Substitutions in a nanobody designed against KlcA

The target was the bacterial protein KlcA: MMQTELNPLICSLVATPRRMAAMPRYVGRFYVVFESMLYQQMKGLCREYRGAYWLMWELSNGGFYMAPGRRDEMLNIEAMNYFSGQMSADAAGITACLYLYSHLSFHTEGADQERFSRLYHSLRDWACEHDEKEAILAAID

The starting nanobody, numbered sequentially rather than by an antibody scheme, was: QVQLQESGGGLVQAGGSLRLSCAVSGITFSANNLYWYRQAPGKQRELVAIIRSSGGAKYADSAKGRFTISRDNTKNTVYLQMDNLKPEDTAVYYCNAYENSVQYWGQGTQVTVSS

Predicted structure:
Amino acid sequence: MMQTELNPLICSLVATPRRMAAMPRYVGRFYVVFESMLYQQMKGLCREYRGAYWLMWELSNGGFYMAPGRRDEMLNIEAMNYFSGQMSADAAGITACLYLYSHLSFHTEGADQERFSRLYHSLRDWACEHDEKEAILAAID
Amino acid sequence: QVQLQESGGGLVQAGGSLRLSCAVSGITFSANNLYWYRQAPGKQRELVAIIRSSGGAKYADSAKGRFTISRDNTKNTVYLQMDNLKPEDTAVYYCNAYENSVQYWGQGTQVTVSS
């Protein structure tokens, strides 16, 4: 059997002093409203969600996402496609971002549409390498 | 000032075990993923193991079943437990982390496995 190389995507924390510069690079003009839109996505997925400080993550494929800072906290997720299950806060943040990117790519045009389409696909590739990929993919299916 | 410092390398006979440590400062350790790489003489540096901030681990095929990566967030330290060592594991082992999309390396620790 031939040995394959380990070649994973890299996920890197955006340190707090760098957050204001990072957001516009990834989400463009939507940086003003992105966090509020993301919070609404999370409330739609987890009705008991009360908010938290969210961490920002950069991916080596150009992806970007945010997730609640208590990354191992388990949240009850109920998606509109009838998925029902638990996810860590990190997985739930990824799921919420995938829904938001899909929404924004569908409701924008031109450069904005292309931006959110790229963000969606880059983050979906990360989800495929995630420990909770089955739950994430089921929730967005 | 980001610093990563490996320790625990040395000479060991085949079938033996070693535990590597890497002390990390200057990044948000508990939130970041940590990585072990190795570089054998005449070869390119290769990724051996990843430990996520959540504690989830991922391994290269050559390491699966023999190596265990772990972390201690109270000591800002990542570990690599290496069991059933083989001469092919002889390499300099490097600790690695990313923050703000910048990659940081330690100086490395030599692991030598004799037959």

All structures and binding outcomes described here are computed predictions, with no experimental measurement behind them.

Step 1 introduced N33D into CDR1 of the binder, and predicted affinity increased greatly. N33 had only grazed target C11, and D33 made similarly marginal contact with target W126. The clearer changes lay elsewhere: binder N32 gained a hydrogen bond to the backbone of target L13, and binder R52 came to rest against target W126, while binder E99 lost its packing against target A15. The aspartate may therefore have acted indirectly, by helping to position nearby residues. This variant became the current lead.

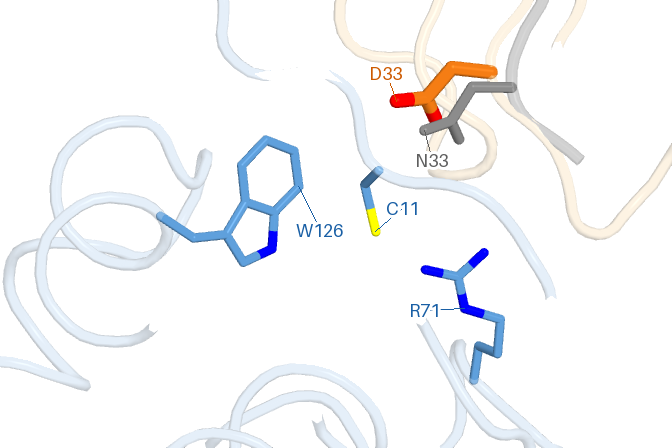
Binder substitution N33D, with the old side chain in gray, the new one in orange and target C11, R71 and W126 in blue. The close-ups each come from a single predicted structure, whose polar contacts are dashed; the text counts only contacts that most of the models share.

In step 2, the CDR3 substitution N100F ranked far worse than the current lead and was discarded. Binder N100 had used its backbone to hydrogen-bond with target S12 and the backbone of L13. It had also bonded to the backbone of target A15 and packed against A15 and R18. With phenylalanine, no reliable binding pose was obtained, plausibly because a bulky ring could neither fit this site nor replace the hydrogen bonding of a small amide.

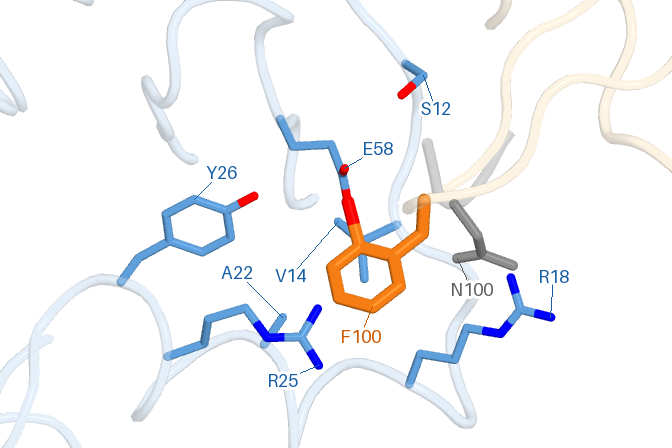
N100F in the binder, shown with target residues including S12, V14, R18 and E58.

Y59K, in CDR2, left predicted affinity essentially unchanged at step 3. Tyrosine and lysine alike only brushed target L6. Hydrogen bonds from binder K58 to the backbone of target E129 and from binder D61 to target T4 disappeared without evident cost, suggesting that they contributed little. The substitution was not kept.

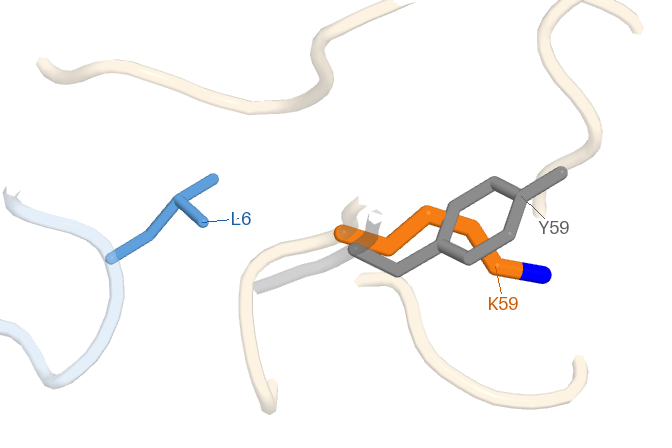
Binder substitution Y59K beside target L6.

Step 4 combined Y59S/E99D, and predicted affinity decreased sharply. Binder position 59 stayed at the fringe of target L6. In CDR3, E99 had lain against target L13, whereas the shorter D99 only skimmed target S12. Binder T28 and N32 also lost their contacts with target L13, and binder I50 its packing against target L6. New polar contacts did not compensate, although binder R52 bonded to the backbone of target L9 and formed a salt bridge with target E129, and binder N100 bonded to target R18. Loosening around L13 was a possible cause, but E99D was not tested alone. Neither substitution was retained.

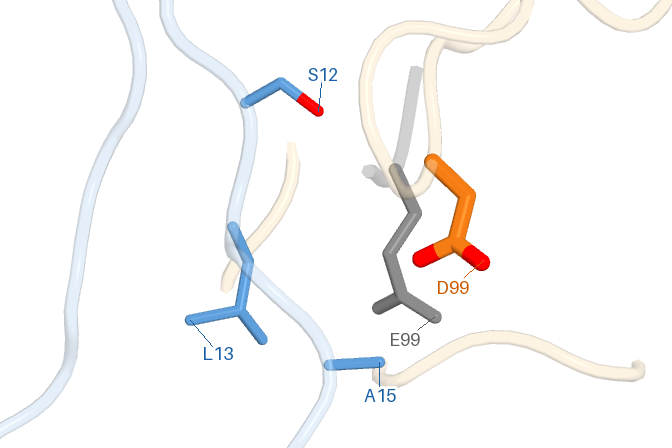
The E99D substitution in the binder, with target S12, L13 and A15.

At step 5, G56P in CDR2 ranked level with the current lead. The proline ring packed against target D131, which glycine had scarcely reached, while the hydrogen bond between binder D61 and target T4 was lost. A nonpolar ring offers a carboxylate no hydrogen bond, which may be why the closer contact brought no net benefit. Glycine stayed in place.

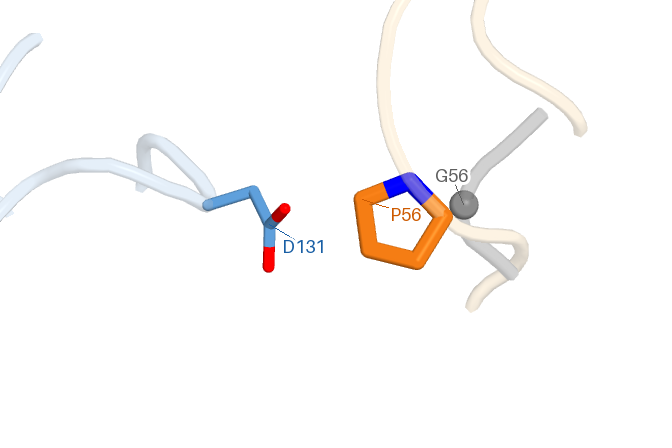
Binder substitution G56P next to target D131.

Step 6 made Y98M in CDR3, which ranked far worse and was dropped. Binder Y98 had rested against target I10, a residue also contacted by binder Y35 in the starting design. The methionine variant could not be placed on the target with confidence. Although methionine is hydrophobic, its flexible chain was probably a poor replacement for a broad, rigid ring over the branched isoleucine.

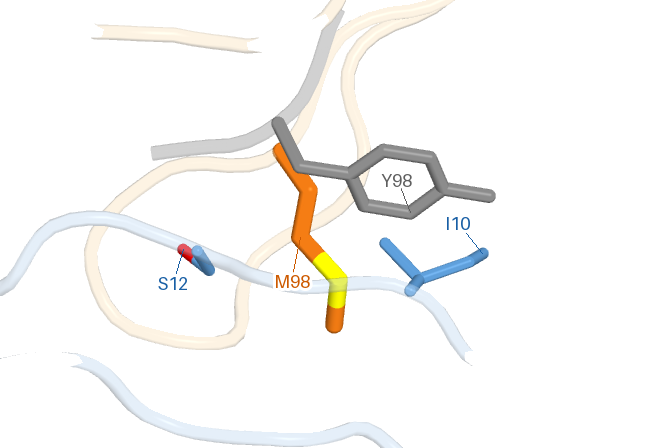
Y98M in the binder, with target I10 and S12.

With G56S in step 7, predicted affinity increased. Where glycine had made almost no contact, binder S56 formed a hydrogen bond to target D131. A small hydroxyl donor suits a carboxylate, and this probably explained why serine helped where proline had not. The bond from binder D61 to target T4 was again lost. G56S joined N33D in the current lead.

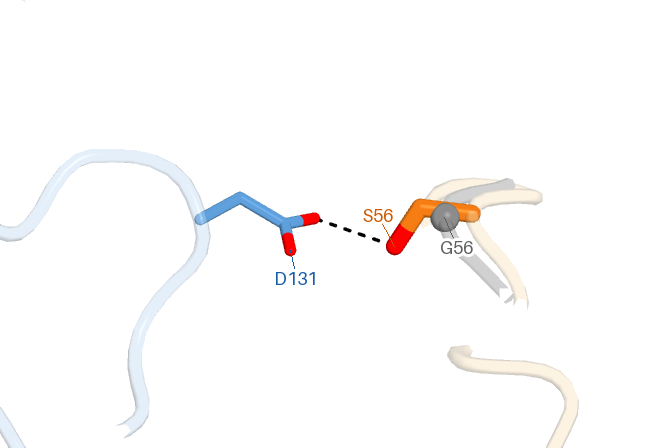
Binder substitution G56S alongside target D131.

Step 8 paired N32Q/R52L, spanning CDR1 and CDR2, and the variant ranked far worse. In the current lead, binder N32 hydrogen-bonded to the backbone of target L13 and binder R52 lay against target W126. The variant gave no dependable pose, so its contacts could not be assessed. This step alone could not separate the effect of lengthening the amide from that of removing the arginine, and the pair was rejected.

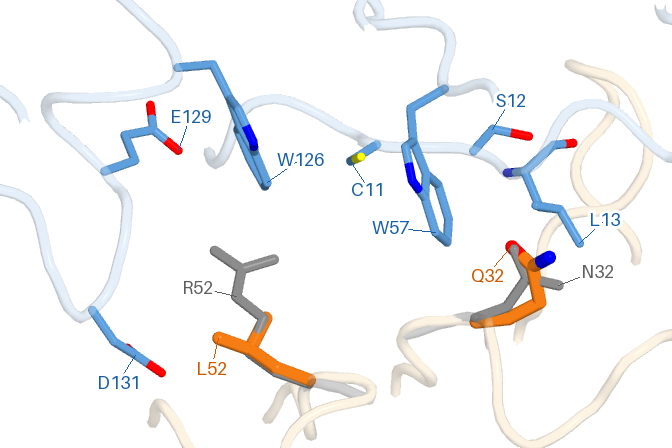
The N32Q/R52L variant laid onto the earlier design's pose, with target residues including L13, W57, W126 and E129.

Step 9 tested R52L alone, and predicted affinity again decreased steeply. No credible pose emerged, showing that this substitution was sufficient for a large loss without N32Q. Arginine can lay its long chain and flat, charged tip against a tryptophan such as target W126, and its charge complements the nearby acidic E129 and D131 of the target. The shorter, neutral leucine presumably served neither role. R52 was retained.

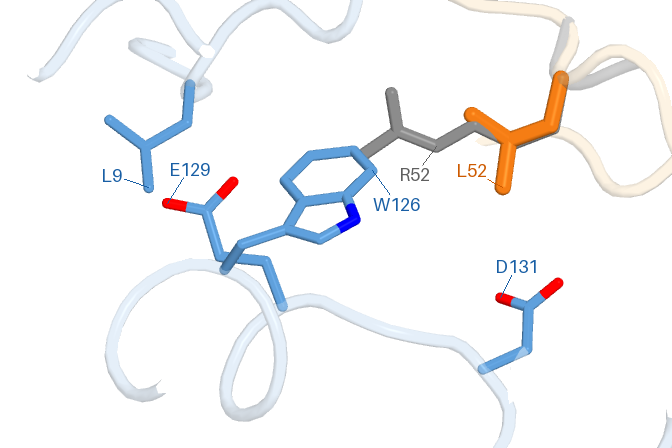
The R52L variant laid onto the earlier design's pose, with target L9, W126, E129 and D131.

N100Y, at step 10, ranked far below the current lead and was set aside. The asparagine had been hydrogen-bonded to target S12, L13 and A15 and packed against target R18, whereas the tyrosine variant had no well-defined placement. Adding a hydroxyl thus did not rescue an aromatic ring here, consistent with a site that depended on the size and geometry of asparagine.

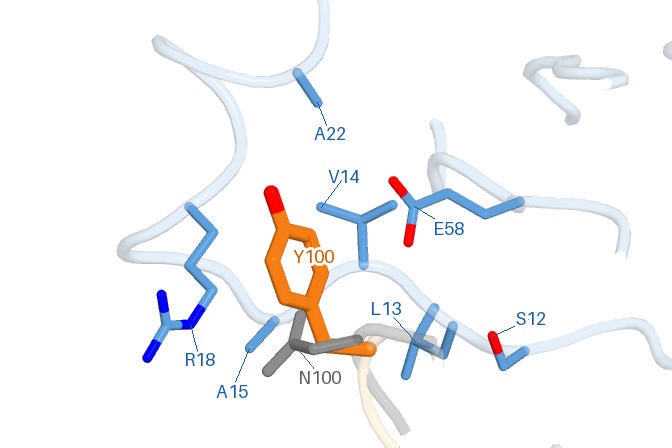
N100Y in the binder, shown with target residues including S12, L13, A15 and R18.

Step 11 introduced A31L/S53V, and predicted affinity increased. In CDR1, the backbone of A31 had hydrogen-bonded to target R71; L31 instead packed against target L13 and L55. In CDR2, the hydrogen bond from S53 to target R71 gave way to packing of V53 against the same arginine. Binder D61 also settled against target T4, while the backbones of binder E99 and N100 lost their bonds to target S12. Burial of nonpolar surface appeared to outweigh the lost hydrogen bonds, though the gain could not be assigned to either substitution individually. Both were carried into the current lead.

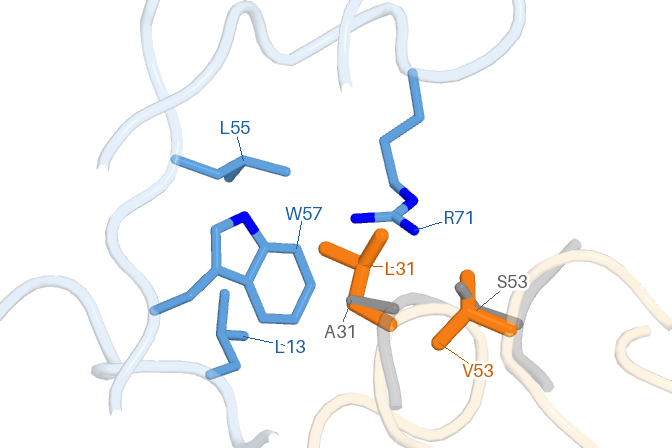
Binder substitutions A31L/S53V, with target L13, L55, W57 and R71.

In step 12, S56D ranked worse. Binder S56 had hydrogen-bonded to target D131; D56 still touched that residue but brought a negative charge close to its carboxylate. Repulsion, together with loss of the donor, was the likely cause, since the uncharged glycine and proline had also lacked the bond and fallen short of serine. The current lead kept S56.

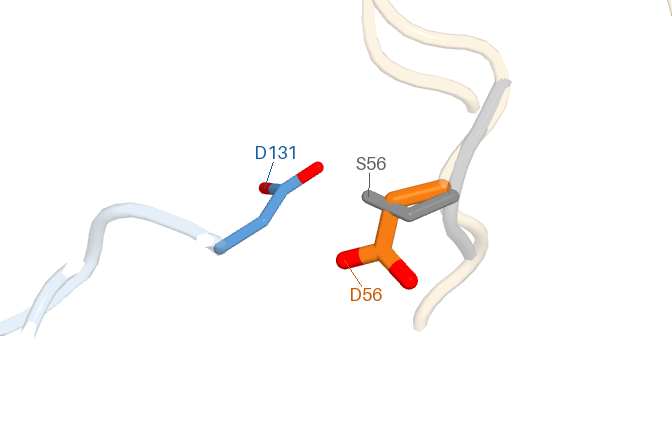
Binder substitution S56D near target D131.

Predicted affinity increased with I50F, the CDR2 substitution of step 13. Like the isoleucine before it, binder F50 packed against target L6 and P8, and binder R52 now gained a hydrogen bond to the backbone of target L9. Aromatic rings pack well against proline, and the larger side chain may have covered this hydrophobic patch more fully while helping to seat R52. The variant became the current lead.

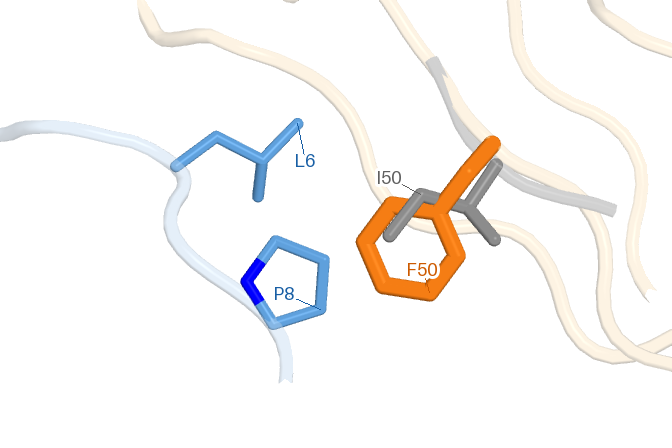
I50F in the binder, with target L6 and P8.

Step 14, Y59L, produced no appreciable change in rank. Binder L59 remained as peripheral to target L6 as the tyrosine had been, so an aliphatic side chain here apparently did not extend the hydrophobic contact made by binder F50. It was not adopted.

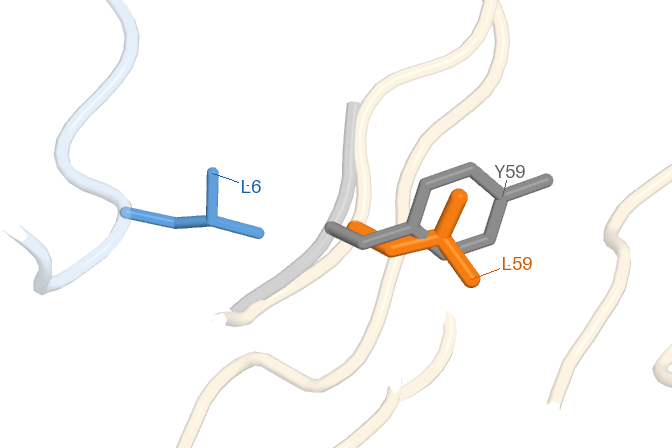
Binder substitution Y59L shown with target L6.

At step 15, N32I ranked about the same as the current lead. The hydrogen bond from binder N32 to the backbone of target L13 was lost, and I32 found no persistent partner on the target. Binder T28 and E99 also ceased to pack against L13. These losses did not explain the neutral outcome, and they cautioned against attributing the decrease in step 4 to L13 contacts alone. N32 was kept.

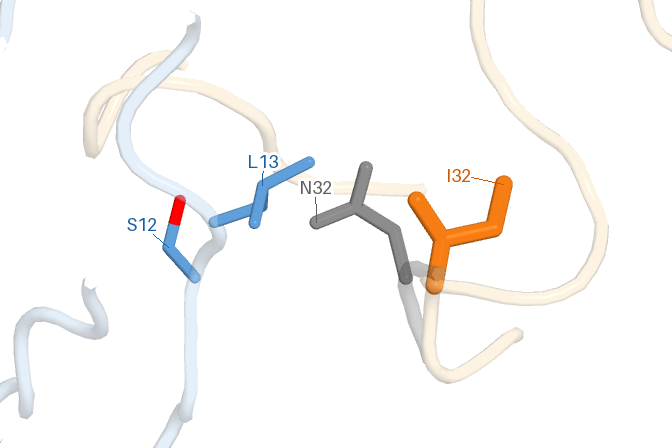
N32I in the binder, with target S12 and L13.

Y59W followed in step 16, and predicted affinity held steady. Even the large indole, like the tyrosine it replaced, made only glancing contact with target L6. Taken with the lysine and leucine variants, this suggested that binder position 59 lay outside the working interface. The current lead was unchanged.

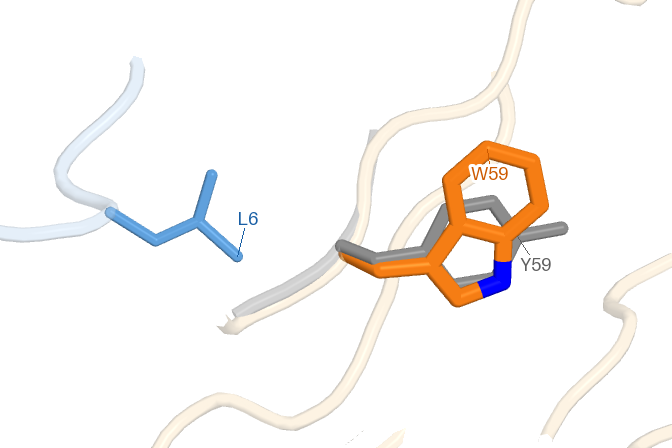
Binder substitution Y59W next to target L6.

Step 17 made N100K, and a large decrease in predicted affinity resulted. Binder N100 had hydrogen-bonded to the backbone of target L13 and A15 and packed against target R18, but K100 only grazed A15 and R18. Binder T28, N32 and E99 lost their contacts with target L13 as well. A positive charge near R18 may have contributed, but the losses with phenylalanine and tyrosine pointed to a shared cause: none of these larger side chains reproduced the fit of the short amide against the target backbone. The lysine was rejected.

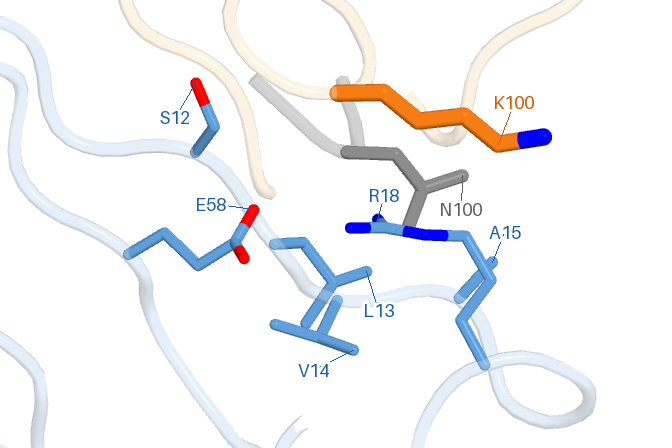
N100K in the binder, shown with target residues including L13, A15, R18 and E58.

In step 18, K58N in CDR2 ranked on a par with the current lead. Both lysine and asparagine lay at the very edge of target L6, and no other contacts changed. The positive charge at binder position 58 thus seemed dispensable, but removing it offered no advantage, and the substitution was not carried forward.

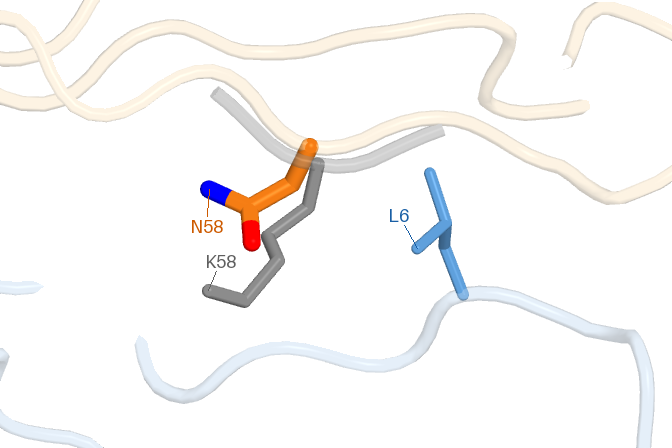
Binder substitution K58N beside target L6.

The best design overall was that of step 13, which carried A31L/N33D/I50F/S53V/G56S, had a confidently predicted interface and ranked far better than the starting nanobody. Its sequence was: QVQLQESGGGLVQAGGSLRLSCAVSGITFSLNDLYWYRQAPGKQRELVAFIRVSGSAKYADSAKGRFTISRDNTKNTVYLQMDNLKPEDTAVYYCNAYENSVQYWGQGTQVTVSS

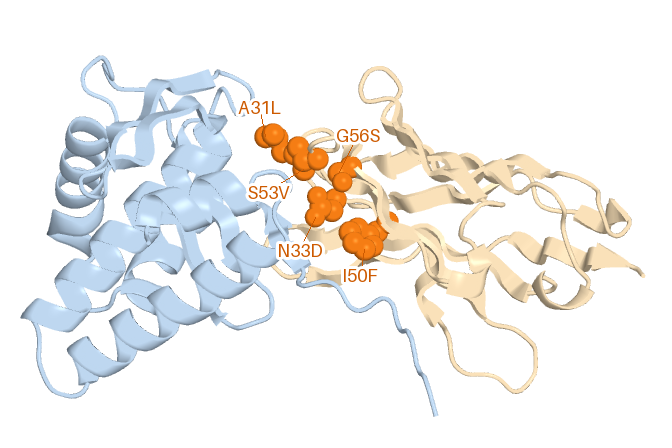
The whole final complex, with the target in pale blue, the binder in pale orange and the side chains that differ from the start as orange spheres.

Taken together, the predictions favored a binder that covered the N-terminal stretch of KlcA with nonpolar side chains while hydrogen-bonding to its backbone. The binder positions most sensitive to the substitutions tried were N100, a short amide bonded to the target backbone at L13 and A15; Y98, an aromatic ring on target I10; and R52, a long cationic side chain that in the final model packed against target W126, bonded to the backbone of target L9 and formed a salt bridge with target E129. Binder Y35 on target I10, L47 on target L6 and P8, and S101 on target S12 and E58 also lined the interface but were never varied.

Around that core, predicted affinity benefited from an aromatic ring at binder position 50 over target L6 and P8, and from leucine at 31 and valine at 53, tested only together, against target L13, L55, W57 and R71. It also favored a small hydrogen-bond donor at 56 facing target D131, and aspartate at 33, whose large effect seemed indirect. Single substitutions at binder positions 32, 58 and 59 made little difference. The predictions argued against larger side chains at 100, methionine for the ring at 98, leucine for the arginine at 52, the Y59S/E99D combination, and a negative charge at 56 beside target D131.